The target is a YdhG-like domain-containing protein from Syntrophomonas. Its binding site is made of strands and adjoining loops, where aromatic side chains and exposed backbone lie among arginines and aspartates.

Target sequence: MVVNRLQNSLEELKSILEQYPEKDGEEYLRFCDNQILRINPEIKIRWARIYGSRWAHLLGNFDDIALKPLRIKLNNNYGILIDNSNSLPPADLQQLIAILKECFEDGPLSGTRDS

The starting binder is a 77-residue minibinder: SFIIISKILIKKYKELANKTKSKSIRNFANFIISELEALVADLEAGVELDEEDTKEYIEYAKEELYNITKEDKELQQ

Folding the sequences together gives this model.
Amino acid sequence: MVVNRLQNSLEELKSILEQYPEKDGEEYLRFCDNQILRINPEIKIRWARIYGSRWAHLLGNFDDIALKPLRIKLNNNYGILIDNSNSLPPADLQQLIAILKECFEDGPLSGTRDS
Amino acid sequence: SFIIISKILIKKYKELANKTKSKSIRNFANFIISELEALVADLEAGVELDEEDTKEYIEYAKEELYNITKEDKELQQ
């Protein structure tokens, strides 16, 4: 496996996610989930709407829920939980998270919390 | 009240979790139960929670109970 090909796949993912016309609501989450699973079908990711301290899980893999999933806040309204983060290549996982945070960045009005 | 509604939802989710043959539905229900139990504990302890966030979470839990109960019924067919 050539590292450049994997990096090109993640850069292509970023472009695809950024170009989606309606980046709001459950349809966008489903689109992101589908595109991520095309690149890494082994990832066990869940998508949630955030209501203060409560995470309302909307879609994803519910078959093997971890006791301590990796919980990543993407913006004020949305986050992800990754149930098998320890079994994924760390560099790829970090790059994926960075891509998702950039795609979900709401700008100044949404602000950043201690997330 | 949010406490009464949440306790009712917890009971209904527990009934679904106990009866469903779907691992995915059971895991989802157990997750919601855990979140609702934490919410009830906060409210009973007098923790100040944002009222609109709490209301929206409870409405989410109500809607999902209906949706996954319907999904579970279809899987039994």

All structures and binding effects described here are computed, and none has been tested in an experiment.

The binder meets the site with its second and third helices. Helix 2 runs from the target's Phe62 to Ile65 loop, past His57, to Arg54, while helix 3 lies against the target's Tyr51, Gly52, Arg54, Ala56 and His57. Each mutant is made from, and compared with, the working design, meaning the best one so far.

The first mutant has histidine in place of Phe31 and tryptophan in place of both Glu35 and Asp53. Predicted binding is greatly reduced. In helix 2 of the working design, Phe31 rests on the target's His57 and Glu35 grazes its Arg54 and Trp55; in helix 3, Asp53 lies against the target's Tyr51 and hydrogen bonds to the Gly52 backbone. The mutant has no reliable bound model. Two bulky rings replacing acids may crowd the interface, but the three effects cannot be separated here.

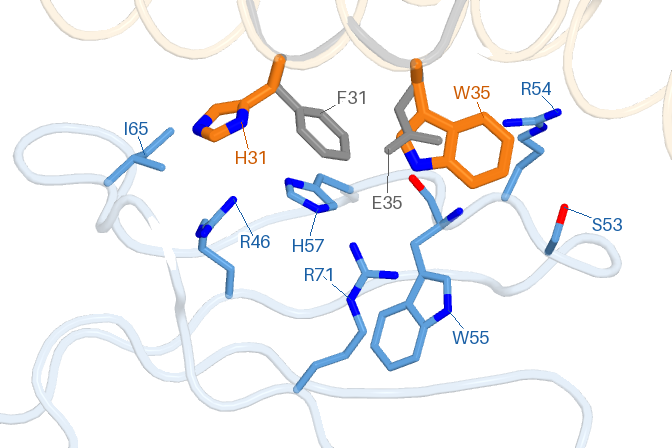
Tryptophan in place of Glu35 and histidine in place of Phe31 are overlaid on the earlier pose near the target's Arg54, Trp55 and His57, with old side chains gray, new ones orange and target residues blue. Only one of the repeated predictions is pictured each time, with dashes for its possible hydrogen bonds; the text goes by what most predictions agree on, which may be fewer bonds.

With tyrosine in place of both Phe28 and Phe31, and histidine in place of Tyr60, predicted affinity decreases. All three original rings touch the target's His57. The binder's Phe28 also reaches the target's Phe62, while Tyr60, in helix 3, covers the target's Ala56 and hydrogen bonds to the His57 backbone. Each replacement makes this cluster more polar, which may disturb it, though the new pose is too uncertain to show how.

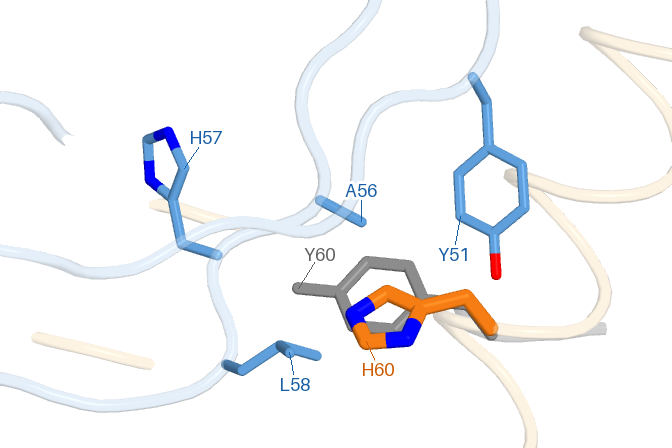
Histidine in place of Tyr60 is shown with the target's Tyr51, Ala56, His57 and Leu58.

Tyrosine in place of Phe31, taken alone, leaves predicted binding essentially unchanged. The ring stays on the target's His57 and adds hydrogen bonds to the backbone of Trp55 and His57, while the binder's Phe28 loses its His57 contact. The new bonds may only repay the cost of taking a hydroxyl out of water. The previous loss therefore probably involves position 28 or 60. The working design keeps Phe31.

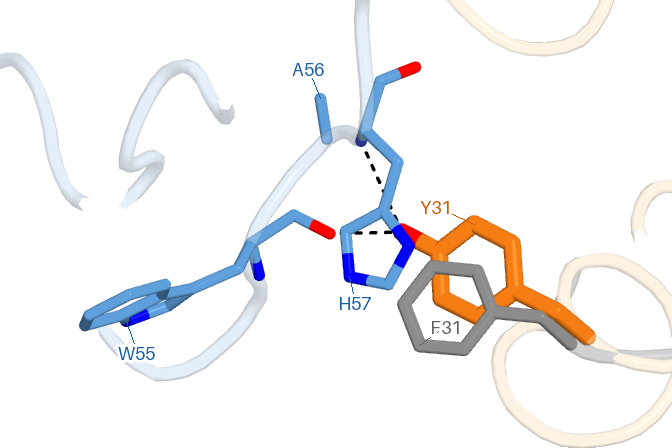
Tyrosine in place of Phe31 is shown beside the target's Trp55, Ala56 and His57.

Tyrosine in place of Asp42 is expected to hurt. This aspartate in helix 2 forms a salt bridge with the target's Arg54, which a neutral ring cannot do. The lost charge or the added bulk could be responsible, since no dependable pose emerges to tell them apart.

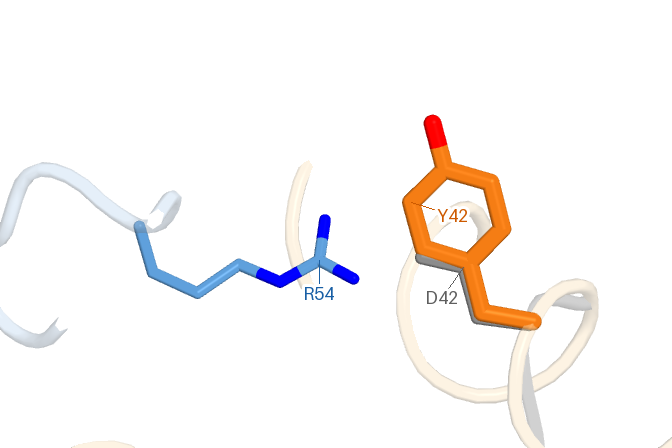
Tyrosine in place of Asp42 is overlaid on the earlier pose near the target's Arg54.

The next mutant carries isoleucine in place of Lys23, methionine in place of Phe28 and leucine in place of Tyr60. Predicted affinity falls steeply. The binder's Lys23, in helix 2, hydrogen bonds to the backbone of the target's Asp63, and Tyr60 to that of His57. Neither isoleucine nor leucine has a side chain able to make such bonds, and the Phe28 ring goes as well. The placement of the mutant is uncertain, and no single replacement can be blamed.

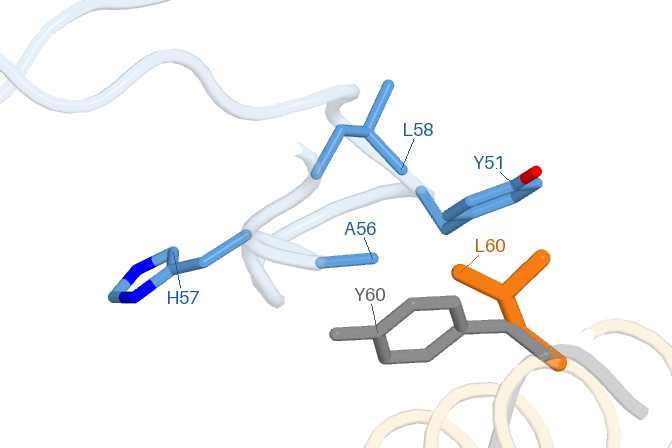
Leucine in place of Tyr60 is shown with the target's Tyr51, Ala56, His57 and Leu58.

A mutant with valine in place of Leu49, aspartate in place of Glu56 and asparagine in place of Tyr60 ranks lower. The binder's Leu49, in a loop, only brushes the target's Arg54, and Glu56, in helix 3, leans on the target's Tyr51. All three side chains shrink and may fall short of their partners, although no trustworthy complex confirms it. Tyr60 has now been replaced in three losing mutants, which suggests that it matters without isolating its role.

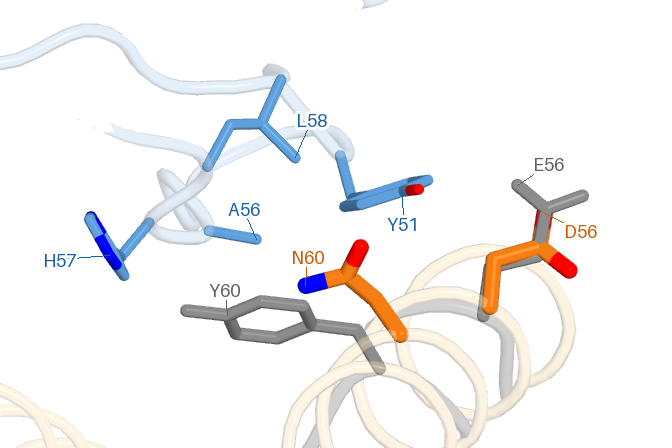
Asparagine in place of Tyr60 and aspartate in place of Glu56 are shown near the target's Tyr51, Ala56 and His57.

Phenylalanine in place of Leu39 reduces predicted binding. The leucine, in helix 2, sits against the target's Arg54. The mutant does not settle into a clear binding mode, so it is only an inference that a broader, stiffer side chain fits poorly there.

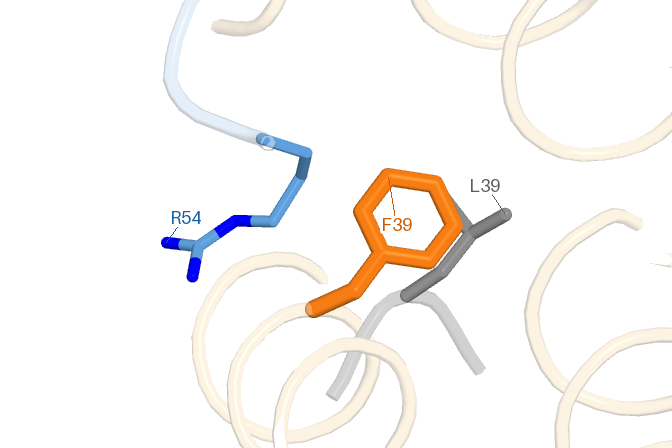
Phenylalanine in place of Leu39 is shown beside the target's Arg54.

With tyrosine in place of Asn27, predicted affinity falls. The asparagine, in helix 2, hydrogen bonds to the backbone of the target's Phe62 and touches Ile65. A short amide suits such a close approach to a loop, whereas tyrosine carries its polar group much farther out. That is a plausible cause, though the mutant's position on the target is unresolved.

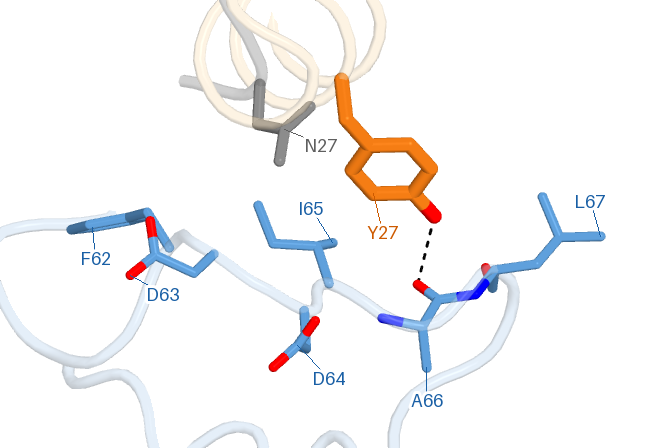
Tyrosine in place of Asn27 is shown along the target's Phe62 to Leu67 stretch.

Tryptophan in place of Glu35, this time alone, is expected to hurt badly. The glutamate makes only glancing contact with the target's Arg54 and Trp55, yet replacing it leaves no convincing pose. A large neutral ring may lack room here, and it removes a negative charge near the arginine. This replacement could by itself account for the first mutant's loss.

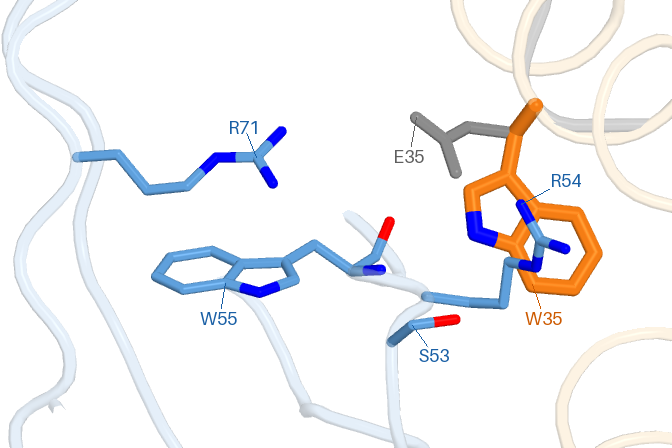
Tryptophan in place of Glu35 is overlaid on the earlier pose near the target's Arg54, Trp55 and Arg71.

With phenylalanine in place of Tyr57, predicted affinity increases greatly. This helix 3 ring lies on the target's Tyr51, Arg54 and Ala56 both before and after. Elsewhere, the binder's Leu39 contact and Asp42 salt bridge with the target's Arg54 disappear, so the contacts do not explain the gain. One possibility is that the tyrosine hydroxyl, which makes no hydrogen bond to the target, is costly to bury. This mutant becomes the working design.

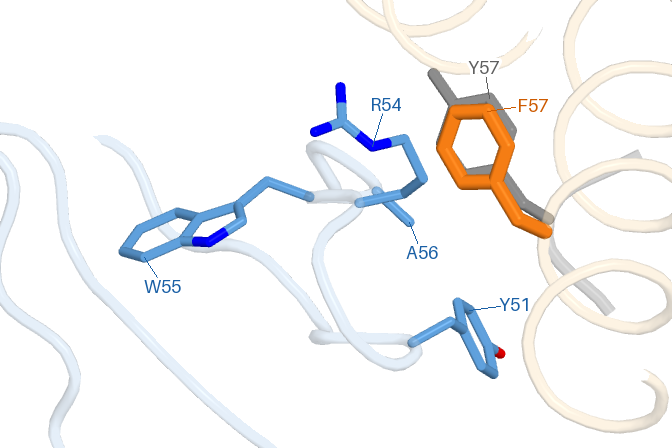
Phenylalanine in place of Tyr57 is shown with the target's Tyr51, Arg54, Trp55 and Ala56.

Glutamine in place of Ser24, together with lysine in place of Phe28, improves predicted binding. In helix 2, Gln24 keeps the serine's contact with the target's Phe62 and adds a hydrogen bond to Asp63. Lys28 lies against the target's His57 and Phe62, as the ring did. The binder's Ile32 and Glu64 now touch that histidine, and Tyr60 trades packing against it for a further hydrogen bond. The gain may come from this rearrangement, but neither replacement can claim it alone. Both are carried forward.

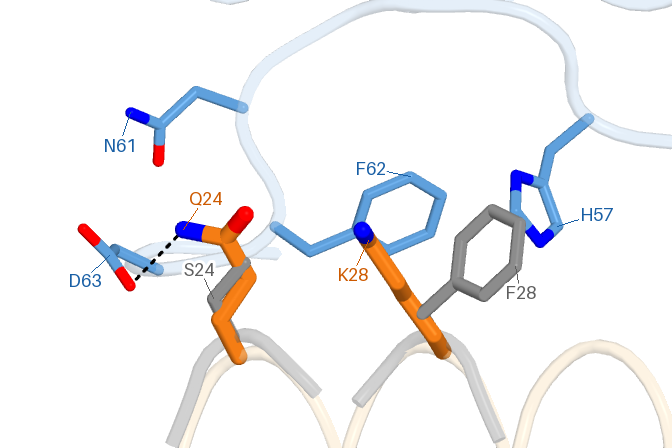
Lysine in place of Phe28 and glutamine in place of Ser24 are shown near the target's His57, Phe62 and Asp63.

Another mutant combines asparagine in place of Gln24, glutamate in place of Phe31 and methionine in place of Glu35. It ranks far lower. In the current working design, Phe31 nestles among the target's Trp55, His57 and Leu81. Glu35 is by now well engaged, forming salt bridges with the target's Arg54 and Arg71 and a hydrogen bond to the Trp55 backbone. The replacements put a charge into a largely nonpolar patch, remove the arginines' partner and shorten the side chain reaching the target's Asp63. Any of these could contribute, and no reliable complex is obtained.

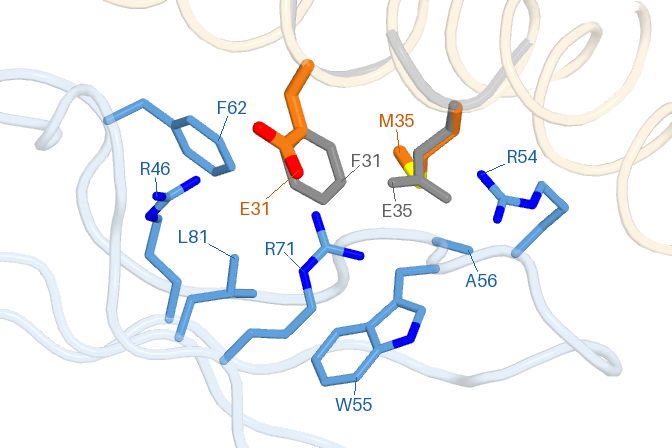
Methionine in place of Glu35 and glutamate in place of Phe31 are overlaid on the earlier pose near the target's Arg54, Trp55, Arg71 and Leu81.

Predicted binding is about the same with serine in place of Gln24 and isoleucine in place of Thr54. The serine still touches the target's Phe62 but gives up the hydrogen bond to Asp63. The binder's position 54, in helix 3, has no lasting target contact in either form. That hydrogen bond thus seems to add little, hinting that Lys28 mattered more in the earlier pair. The working design retains Gln24 and Thr54.

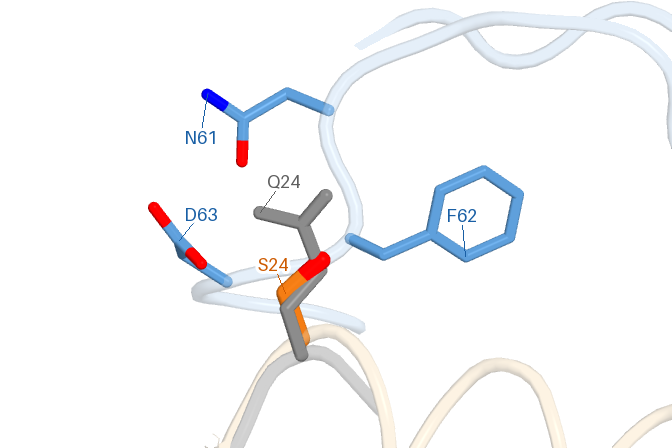
Serine in place of Gln24 is shown beside the target's Asn61, Phe62 and Asp63.

With serine in place of Lys28, threonine in place of Glu52 and tyrosine in place of Glu56, predicted affinity rises. Ser28 hydrogen bonds to the target's His57 instead of packing against it and Phe62. The binder's position 52, in helix 3, stays clear of the target, while Tyr56 takes over the contact with Tyr51, offering ring against ring. The binder's Asn27 gains a bond to the target's Asp63 backbone, and Phe31 reaches Arg46 and Arg71. In exchange, Glu35 stops packing against the target's Trp55, and His57 loses its Glu64 contact and the extra bond from Tyr60. The helices may be seated better, though the credit is shared. All three replacements enter the working design.

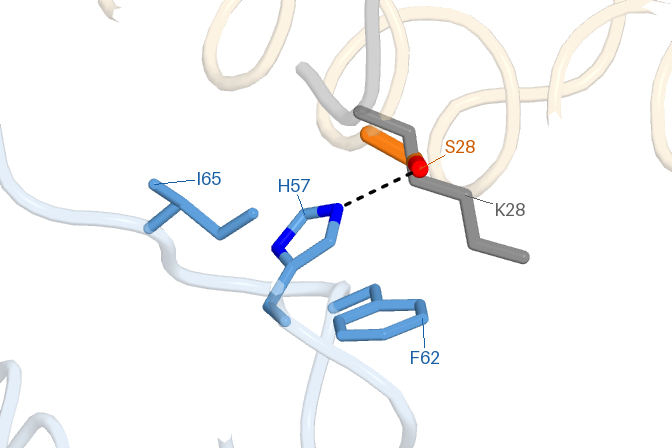
Serine in place of Lys28 is shown with the target's His57, Phe62 and Ile65.

Aspartate in place of Glu35 sharply decreases predicted affinity. The charge is preserved, but the side chain is one carbon shorter, and the model no longer places the binder with confidence. Glutamate's length is probably needed to reach the target's Arg54, Arg71 and Trp55 backbone together. Considered with the tryptophan and methionine mutants, this suggests that both charge and reach count.

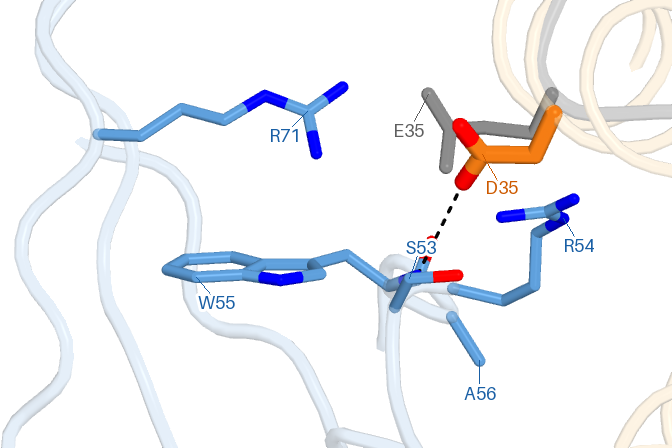
Aspartate in place of Glu35 is shown near the target's Arg54, Trp55 and Arg71.

Tryptophan in place of Ala38 greatly reduces predicted binding. The alanine, in helix 2, hardly meets the target's Arg54, whereas the tryptophan lies against it. Farther along the helix, however, Ser28 exchanges its hydrogen bond to the target's His57 for contact with Phe62, Ile32 leaves His57 and Phe31 leaves Arg71. The large ring appears to gain one local contact by shifting the helix off several others.

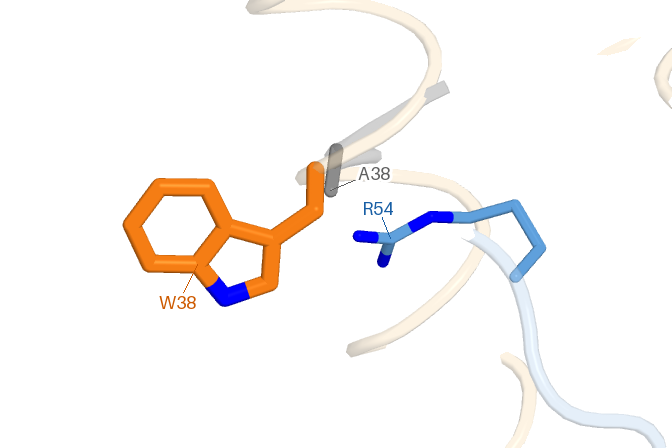
Tryptophan in place of Ala38 is shown beside the target's Arg54.

The best design overall carries Gln24, Ser28, Thr52, Tyr56 and Phe57. It ranks far higher than the start, and its interface is modeled with confidence.

Final sequence: SFIIISKILIKKYKELANKTKSKQIRNSANFIISELEALVADLEAGVELDETDTKYFIEYAKEELYNITKEDKELQQ

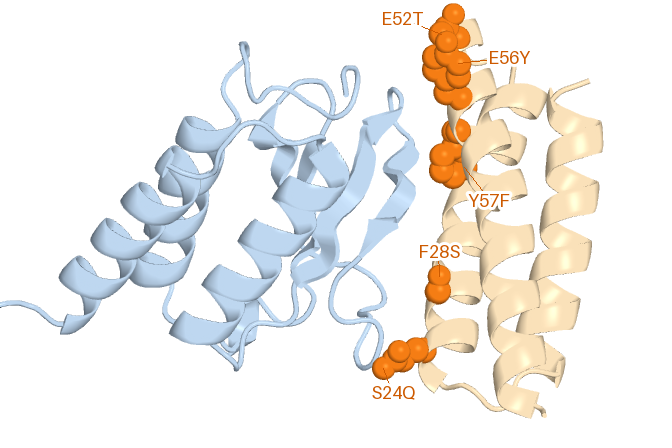
The final complex is shown with the target pale blue, the binder pale orange and the side chains that differ from the start as orange spheres.

The predictions favor a binder with glutamate at position 35, long enough to join the target's Arg54, Arg71 and Trp55 backbone, and phenylalanine at 57 against the target's Tyr51, Arg54 and Ala56. An aromatic ring at binder position 31 fills the patch around the target's Trp55, His57 and Leu81, with tyrosine tolerated in the starting design. The binder's Tyr60 appears worth keeping for its ring and its bond to the target's His57 backbone, although it is never varied alone.

Around this core, the models favor polar side chains that meet the target's backbone: Lys23 and Asn27 at the Phe62 and Asp63 loop, and Asp53 at Gly52. Serine at binder position 28 and tyrosine at 56 are supported as part of a combination, while position 24 accepts serine or glutamine. The predictions argue against shortening or neutralizing Glu35, restoring the hydroxyl at 57, or introducing large rings at binder positions 27, 35, 38, 39 and 42.